The target is a ribosomal protein N-acetylase, an acetyltransferase from Eubacteriales, and the sequence may cover just one domain. The site is mostly a surface of strands and adjoining loops, with aromatic, aliphatic and charged side chains.

Target sequence: MYIVNAKAKDIYLENITPLNLKYIFEWYNDEDFKYATGIEKDITFQQLTRNFIEMQRSGEHFLLGIFISSTGEMIGFLKGQIKYCSKVSVWINTLIIDKAFQNKGYGTKAVDLLIDFVKKKSDVSRFYIAVSESNAKGYKFWKSLGFKDYANIEDCMKLEGETTNAIIMYKLV

Starting 72-residue minibinder: GKDDGGLSALNLVKLVRLMIPKLNEANKQKVKDQFEQLEADNAADPNGKHEKAVQEKAKQLLSIVDEYMEQQ

Folding the sequences together gives this model.
Amino acid sequence: MYIVNAKAKDIYLENITPLNLKYIFEWYNDEDFKYATGIEKDITFQQLTRNFIEMQRSGEHFLLGIFISSTGEMIGFLKGQIKYCSKVSVWINTLIIDKAFQNKGYGTKAVDLLIDFVKKKSDVSRFYIAVSESNAKGYKFWKSLGFKDYANIEDCMKLEGETTNAIIMYKLV
Amino acid sequence: GKDDGGLSALNLVKLVRLMIPKLNEANKQKVKDQFEQLEADNAADPNGKHEKAVQEKAKQLLSIVDEYMEQQ
């Protein structure tokens, strides 16, 4: 795993432990988050555990809890990859904020905190995300963070049994 | 791979294919062999046994393509 320890006044990012997997499991299997995960069918906890173990085998993957600084409550997670070429690039594959904590700026703070951490630790040049063309809320969120359109890939994401286009976005840093 | 919310190997290869035409001719030649190998590796893996390896190669090549686009 790529190791992240990043703290702000109100939230912090930290690599998850096996004790945190139950919260990620619940979010993956929540119908309201299938747009963010891209997973059409429910997963088993055993499948999630195997995927977590596989991610431990590489220094290029990250799976971070988003925690309230004052309480330690896990309110979401960030998942992605760091690529080492001549410069560093980062893929953010999944960002989830629990429903109870949405629309309070926590998603923005979590992404900004990750960007600041990676910039201090490496010669990072850019961040990439993919968002479904049908997810207008997600697109506006990433746009508001300074992400720009990069490409459109036809028929690359599944959403409620239907294939949709993906908008690939990037941010130069 | 597919269960982590990221792009599949197939879709990452599609992305690289979309971006290569934006390079000038000199830079296209610099990445030609690497892209042909990437496509061959993806085509040779219909069962996804090497899904992560193809994803990693595609992301690496995309970073190279983007660096060339910034320079031209």

Nothing was tested in the lab, so all structures and binding outcomes are computed. Each variant was built on the best design so far and compared with it. Edited residues are the binder's, and the partners they touch are the target's.

The first variant had leucine in place of Asp4, a loop residue that grazed the target near Lys79, and tryptophan in place of Asn11, which lay against Cys156 and hydrogen-bonded to its backbone. It was a poorer predicted binder. Leu4 packed against Tyr28, Ile39 and Leu48, and Trp11 merely kept the old contacts. Binder Gly5 lost its backbone bond to Thr37, so the new packing may have come at a cost to the loop.

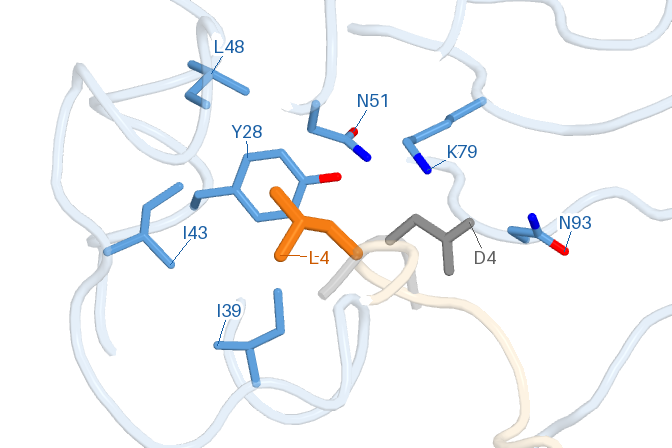
Leucine in place of Asp4 near target Tyr28, Ile39 and Leu48, with the old side chain gray, the new one orange and target residues blue. The close-ups each come from a single predicted structure, whose polar contacts are dashed; the discussion ignores those that don't recur across predictions.

Next came valine in place of Leu7, which packed against Trp91, Ala130 and Ile168, and phenylalanine in place of Leu15, which touched Trp91, Tyr150, Ile153 and Ile168. Predicted binding was far worse, and no reliable pose emerged. This hydrophobic patch may be sensitive to shape, though either edit could be responsible.

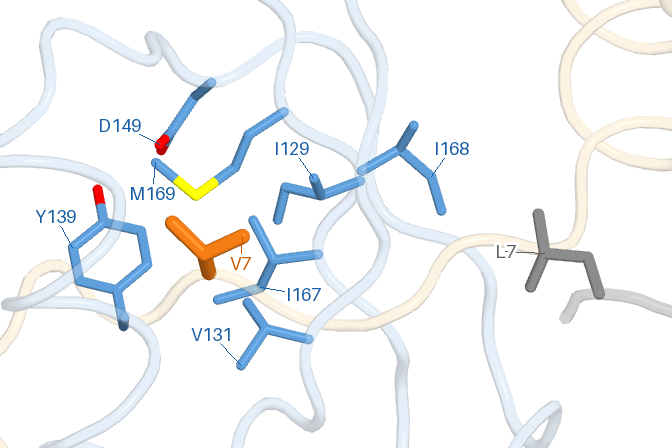
Valine in place of Leu7, overlaid on the earlier pose, near target Ile129, Val131 and Ile168.

Threonine in place of the loosely engaged Asp4 was paired with valine in place of Leu15, on that same patch. The predicted effect was negative. Thr4 hydrogen-bonded to the backbone from Ile92 to Thr94, but Val15 reached neither Trp91 nor Tyr150. Losing that aromatic packing may have outweighed the new bonds.

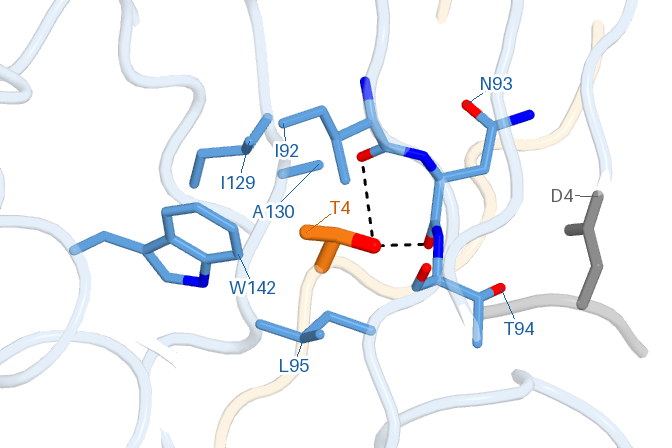
Threonine in place of Asp4 near target Ile92, Asn93 and Thr94, with the old binder overlaid on the new pose.

A single edit put threonine in place of Leu62, a third-helix residue resting on Trp91, Tyr128 and Tyr150. This variant was predicted to bind better and became the best design so far. Thr62 kept both tyrosines, while it and binder Leu7 lost Trp91. The contacts do not explain the gain.

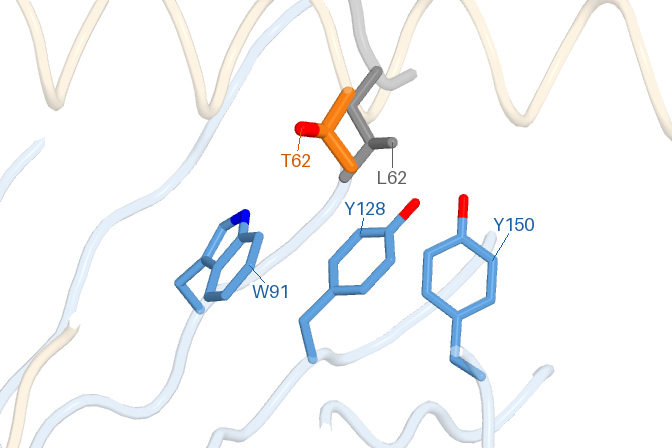
Threonine in place of Leu62, with target Trp91, Tyr128 and Tyr150.

With Thr62 carried forward, the next variant had leucine in place of Met69, which only brushed Tyr150. It was a much poorer predicted binder. Leu69 made no lasting contact, the pose moved, and binder Leu7 lost Ile168. Methionine may help position the binder in a way its faint contact does not reveal.

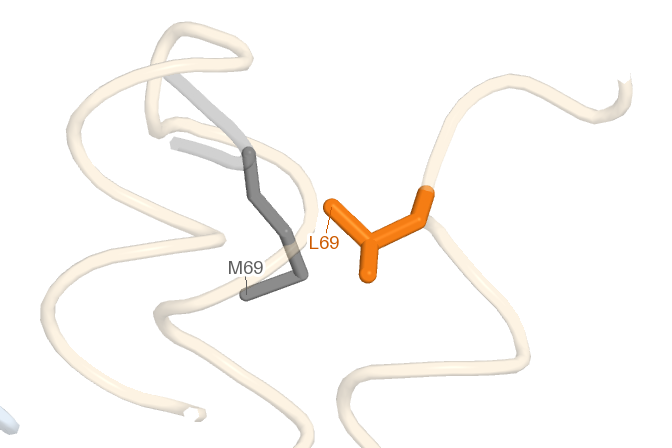
Leucine in place of Met69, with the old binder overlaid on the new pose and no target residue close enough to draw.

Glutamate in place of Met69, at the edge of Tyr150, came with isoleucine in place of Glu70, which formed a salt bridge to Arg126. The predicted effect was strongly negative. Glu69 took over the salt bridge and bonded to Tyr150, and Ile70 lay against Arg126. Binder Asp66 lost its own bond to Tyr150, suggesting that the new acid disturbed an existing network.

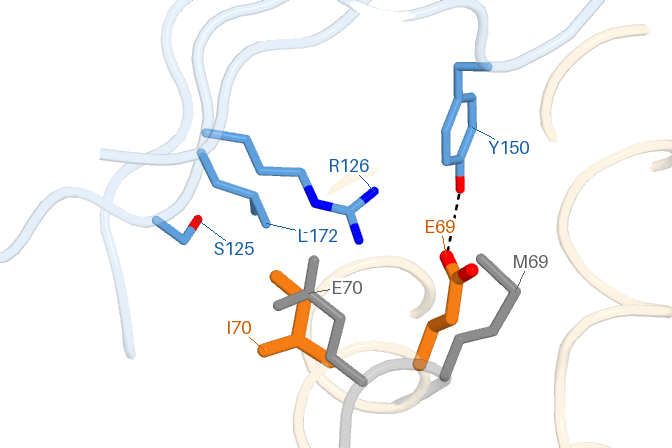
Glutamate in place of Met69 and isoleucine in place of Glu70, near target Arg126 and Tyr150.

Another variant had phenylalanine in place of Ser63, which hydrogen-bonded to Ser89, and glutamate in place of Asp66, which paired with Arg126 and bonded to Tyr128 and Tyr150. It was predicted to bind far worse and could not be placed reliably. The ring may crowd the site, or the longer acid may overshoot its partners.

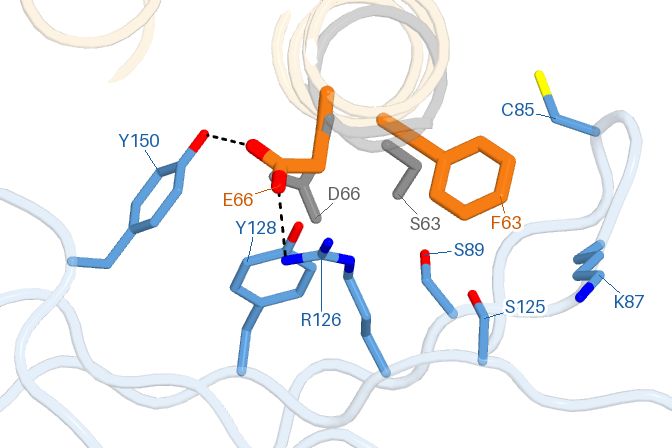
Phenylalanine in place of Ser63 and glutamate in place of Asp66, near target Ser89, Arg126, Tyr128 and Tyr150.

Alanine in place of Gly5, whose backbone bonded to Thr37, was combined with aspartate in place of Leu15, which sat among Trp91, Tyr150 and the two isoleucines. The result was a much poorer predicted binder with no dependable pose. Burying a charge in a hydrophobic patch is a likely cause, although alanine could also restrict the loop.

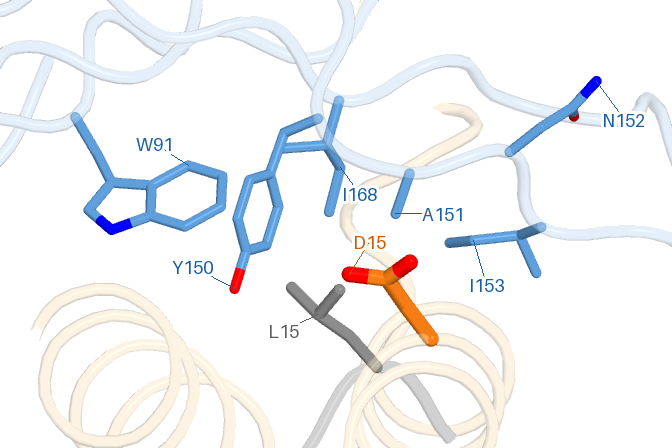
Aspartate in place of Leu15, with target Trp91, Tyr150, Ile153 and Ile168.

Then came tryptophan in place of Gln60, which bonded to the Tyr84 backbone, and isoleucine in place of Glu67, which bonded to Ser86 and Lys87. The predicted effect was sharply negative, leaving the pose uncertain. Isoleucine's side chain cannot hydrogen-bond and tryptophan is bulky, so either might suit this polar loop badly.

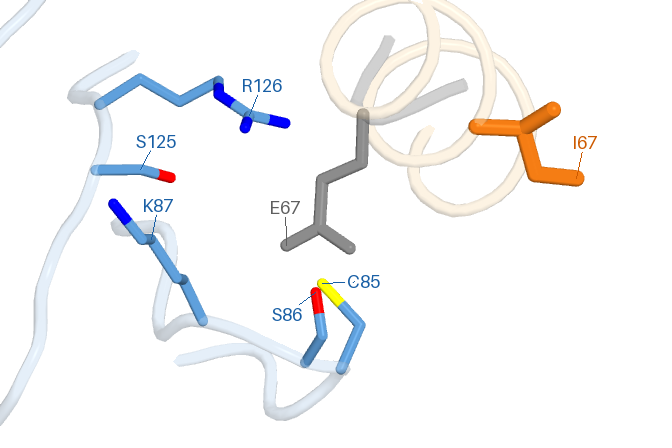
Isoleucine in place of Glu67, overlaid on the earlier pose, near target Cys85, Ser86 and Lys87.

Glutamine in place of Met19, which rested on Tyr150, accompanied tryptophan in place of Ile64, which skimmed Cys85. This was a better predicted binder, and both edits were carried forward. Gln19 kept the packing and added a hydrogen bond to Tyr150, while Trp64 settled against Cys85. Either addition could account for the gain.

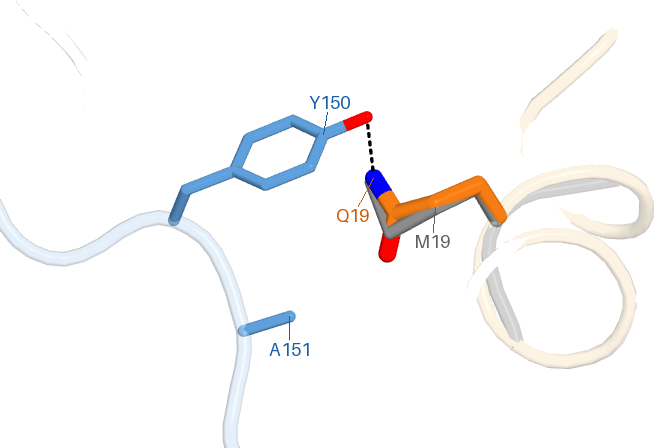
Glutamine in place of Met19, beside target Tyr150 and Ala151.

The following variant had tyrosine in place of Leu7, then touching Ala130, Met157 and Ile168, and isoleucine in place of Leu15, still on its hydrophobic patch. It was predicted to bind much worse. The pose shifted, and Tyr7 reached Trp91 and Asn93 and bonded to the Ala130 backbone. Ile15, like valine, missed Trp91 and Tyr150, hinting that side chains branched near the backbone fit poorly here.

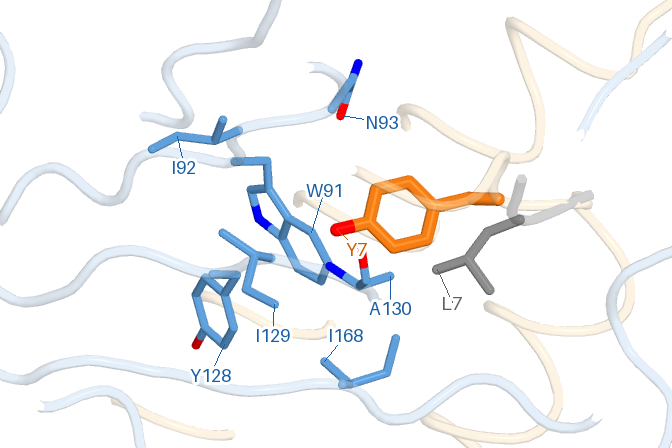
Tyrosine in place of Leu7, near target Trp91, Asn93 and Ala130.

Tyrosine in place of Ser63, the partner of Ser89, was tried alone. Its predicted effect was strongly negative. Tyr63 packed against Cys85 and Lys87 and bonded to the Lys87 backbone, but binder Leu15 lost Trp91 and binder Asp3 lost its salt bridge to Lys79. Together with the phenylalanine variant, this suggests that a ring here disturbs the wider fit.

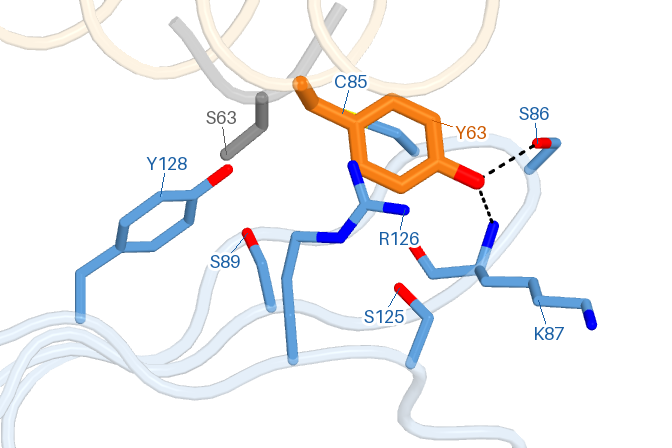
Tyrosine in place of Ser63, near target Cys85, Lys87 and Ser89.

Tyrosine in place of Asp66, which held Arg126, Tyr128 and Tyr150, went with lysine in place of Glu67, which held Ser86 and Lys87. Predicted binding was far worse, with no credible pose. Removing two acids and adding a positive charge probably clashes with a region bearing arginine and lysine.

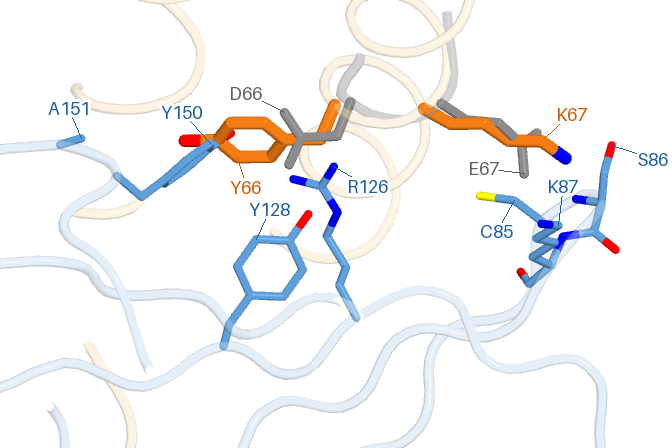
Tyrosine in place of Asp66 and lysine in place of Glu67, overlaid on the earlier pose, near target Lys87, Arg126 and Tyr150.

Next were glycine in place of Asp4, by now bonded to Gln81 and Asn93, and arginine in place of Lys22, which grazed Tyr150. The variant was a poorer predicted binder. Neither new residue made firm contact, and binder Gln19 lost its bond to Tyr150. The missing hydrogen bonds may explain the decline.

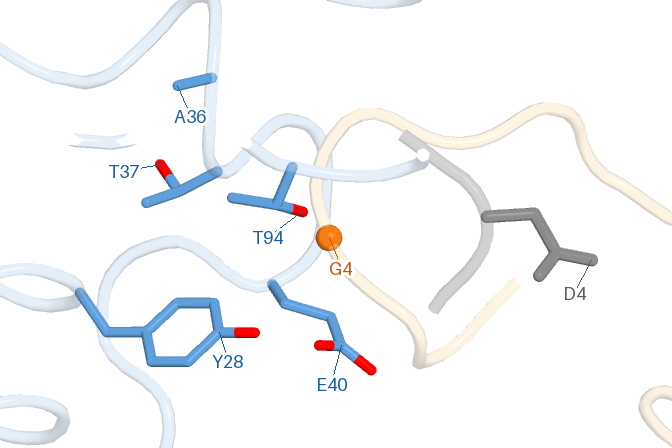
Glycine in place of Asp4 near target Ala36, Thr37 and Thr94, with the old binder overlaid on the new pose.

Tyrosine in place of Lys59, which bonded to Gln81 and Asn93 and lay against Lys83 and Trp91, was paired with leucine in place of Thr62, which touched Tyr128. The predicted effect was positive, and both edits were kept. In a shifted pose, Tyr59 retained Gln81, Lys83 and Trp91, Leu62 rested on Tyr150, and binder Asp4 gained His61. A neutral ring may suit Lys83 better than a like charge does. Since threonine had earlier outranked leucine at 62, tyrosine is the likelier contributor, but it was never tested alone.

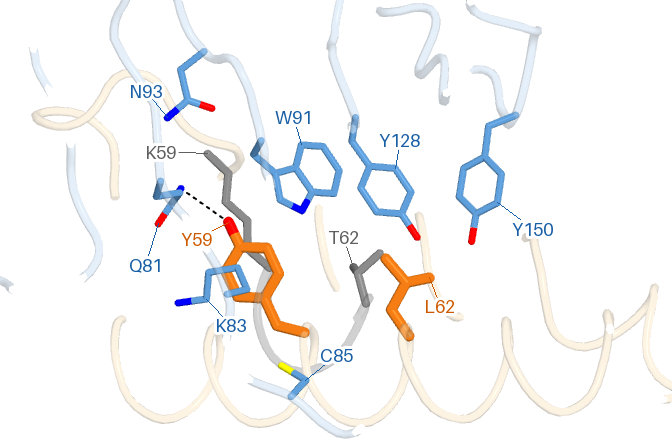
Tyrosine in place of Lys59 and leucine in place of Thr62, with target Gln81, Lys83, Trp91 and Tyr150.

A further variant had threonine in place of Gly6, which brushed Gln81 and Asn93, and histidine in place of Lys14, which lay along Ile153 and bonded to the Glu154 backbone. It was predicted to bind worse. Thr6 added no firm contact, His14 scarcely reached Ile153, and binder Asp4 lost His61. Lysine's length probably matters, though the loop edit may have contributed.

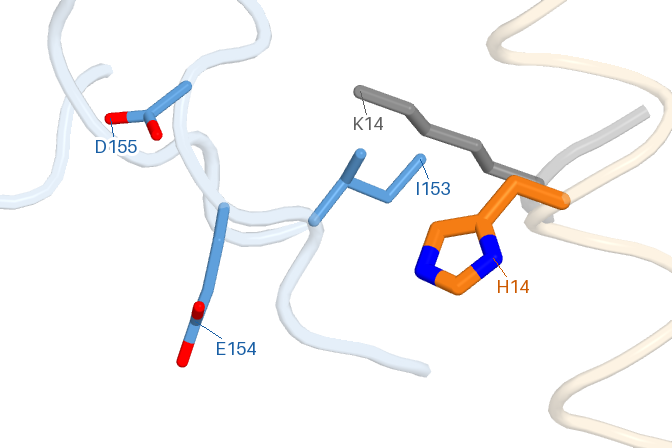
Histidine in place of Lys14, near target Ile153, Glu154 and Asp155.

The best design overall had glutamine in place of Met19, tyrosine in place of Lys59 and tryptophan in place of Ile64, with position 62 back at leucine. It was a far better predicted binder than the start, with a confidently modelled interface.

Final sequence: GKDDGGLSALNLVKLVRLQIPKLNEANKQKVKDQFEQLEADNAADPNGKHEKAVQEKAYQLLSWVDEYMEQQ

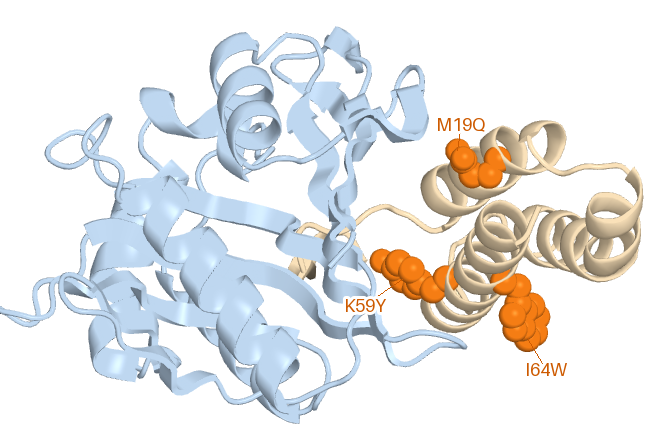
The final complex, with the target pale blue, the binder pale orange and side chains that differ from the start as orange spheres.

For this target, the predictions favor leucines at binder positions 7 and 15 against the hydrophobic patch around Trp91 and Ile168. They also favor acids at 66, 67 and 70, facing Arg126, Tyr128, Tyr150 and the Ser86 loop, and a small polar residue at 63. Around these sit Asp4 bonding to His61, Lys14 reaching Glu154, Gln19 on Tyr150 and Tyr59 against Lys83 and Trp91. Trp64 was part of an improving pair, while position 62 accepted threonine or leucine depending on context.

The predictions argue against rings at 63, replacing Met69, changing the shape or charge of Leu15, and stripping acids from the third helix. Most of this evidence comes from paired edits, so individual preferences remain tentative. New local contacts often failed to improve predicted binding when established ones were lost elsewhere.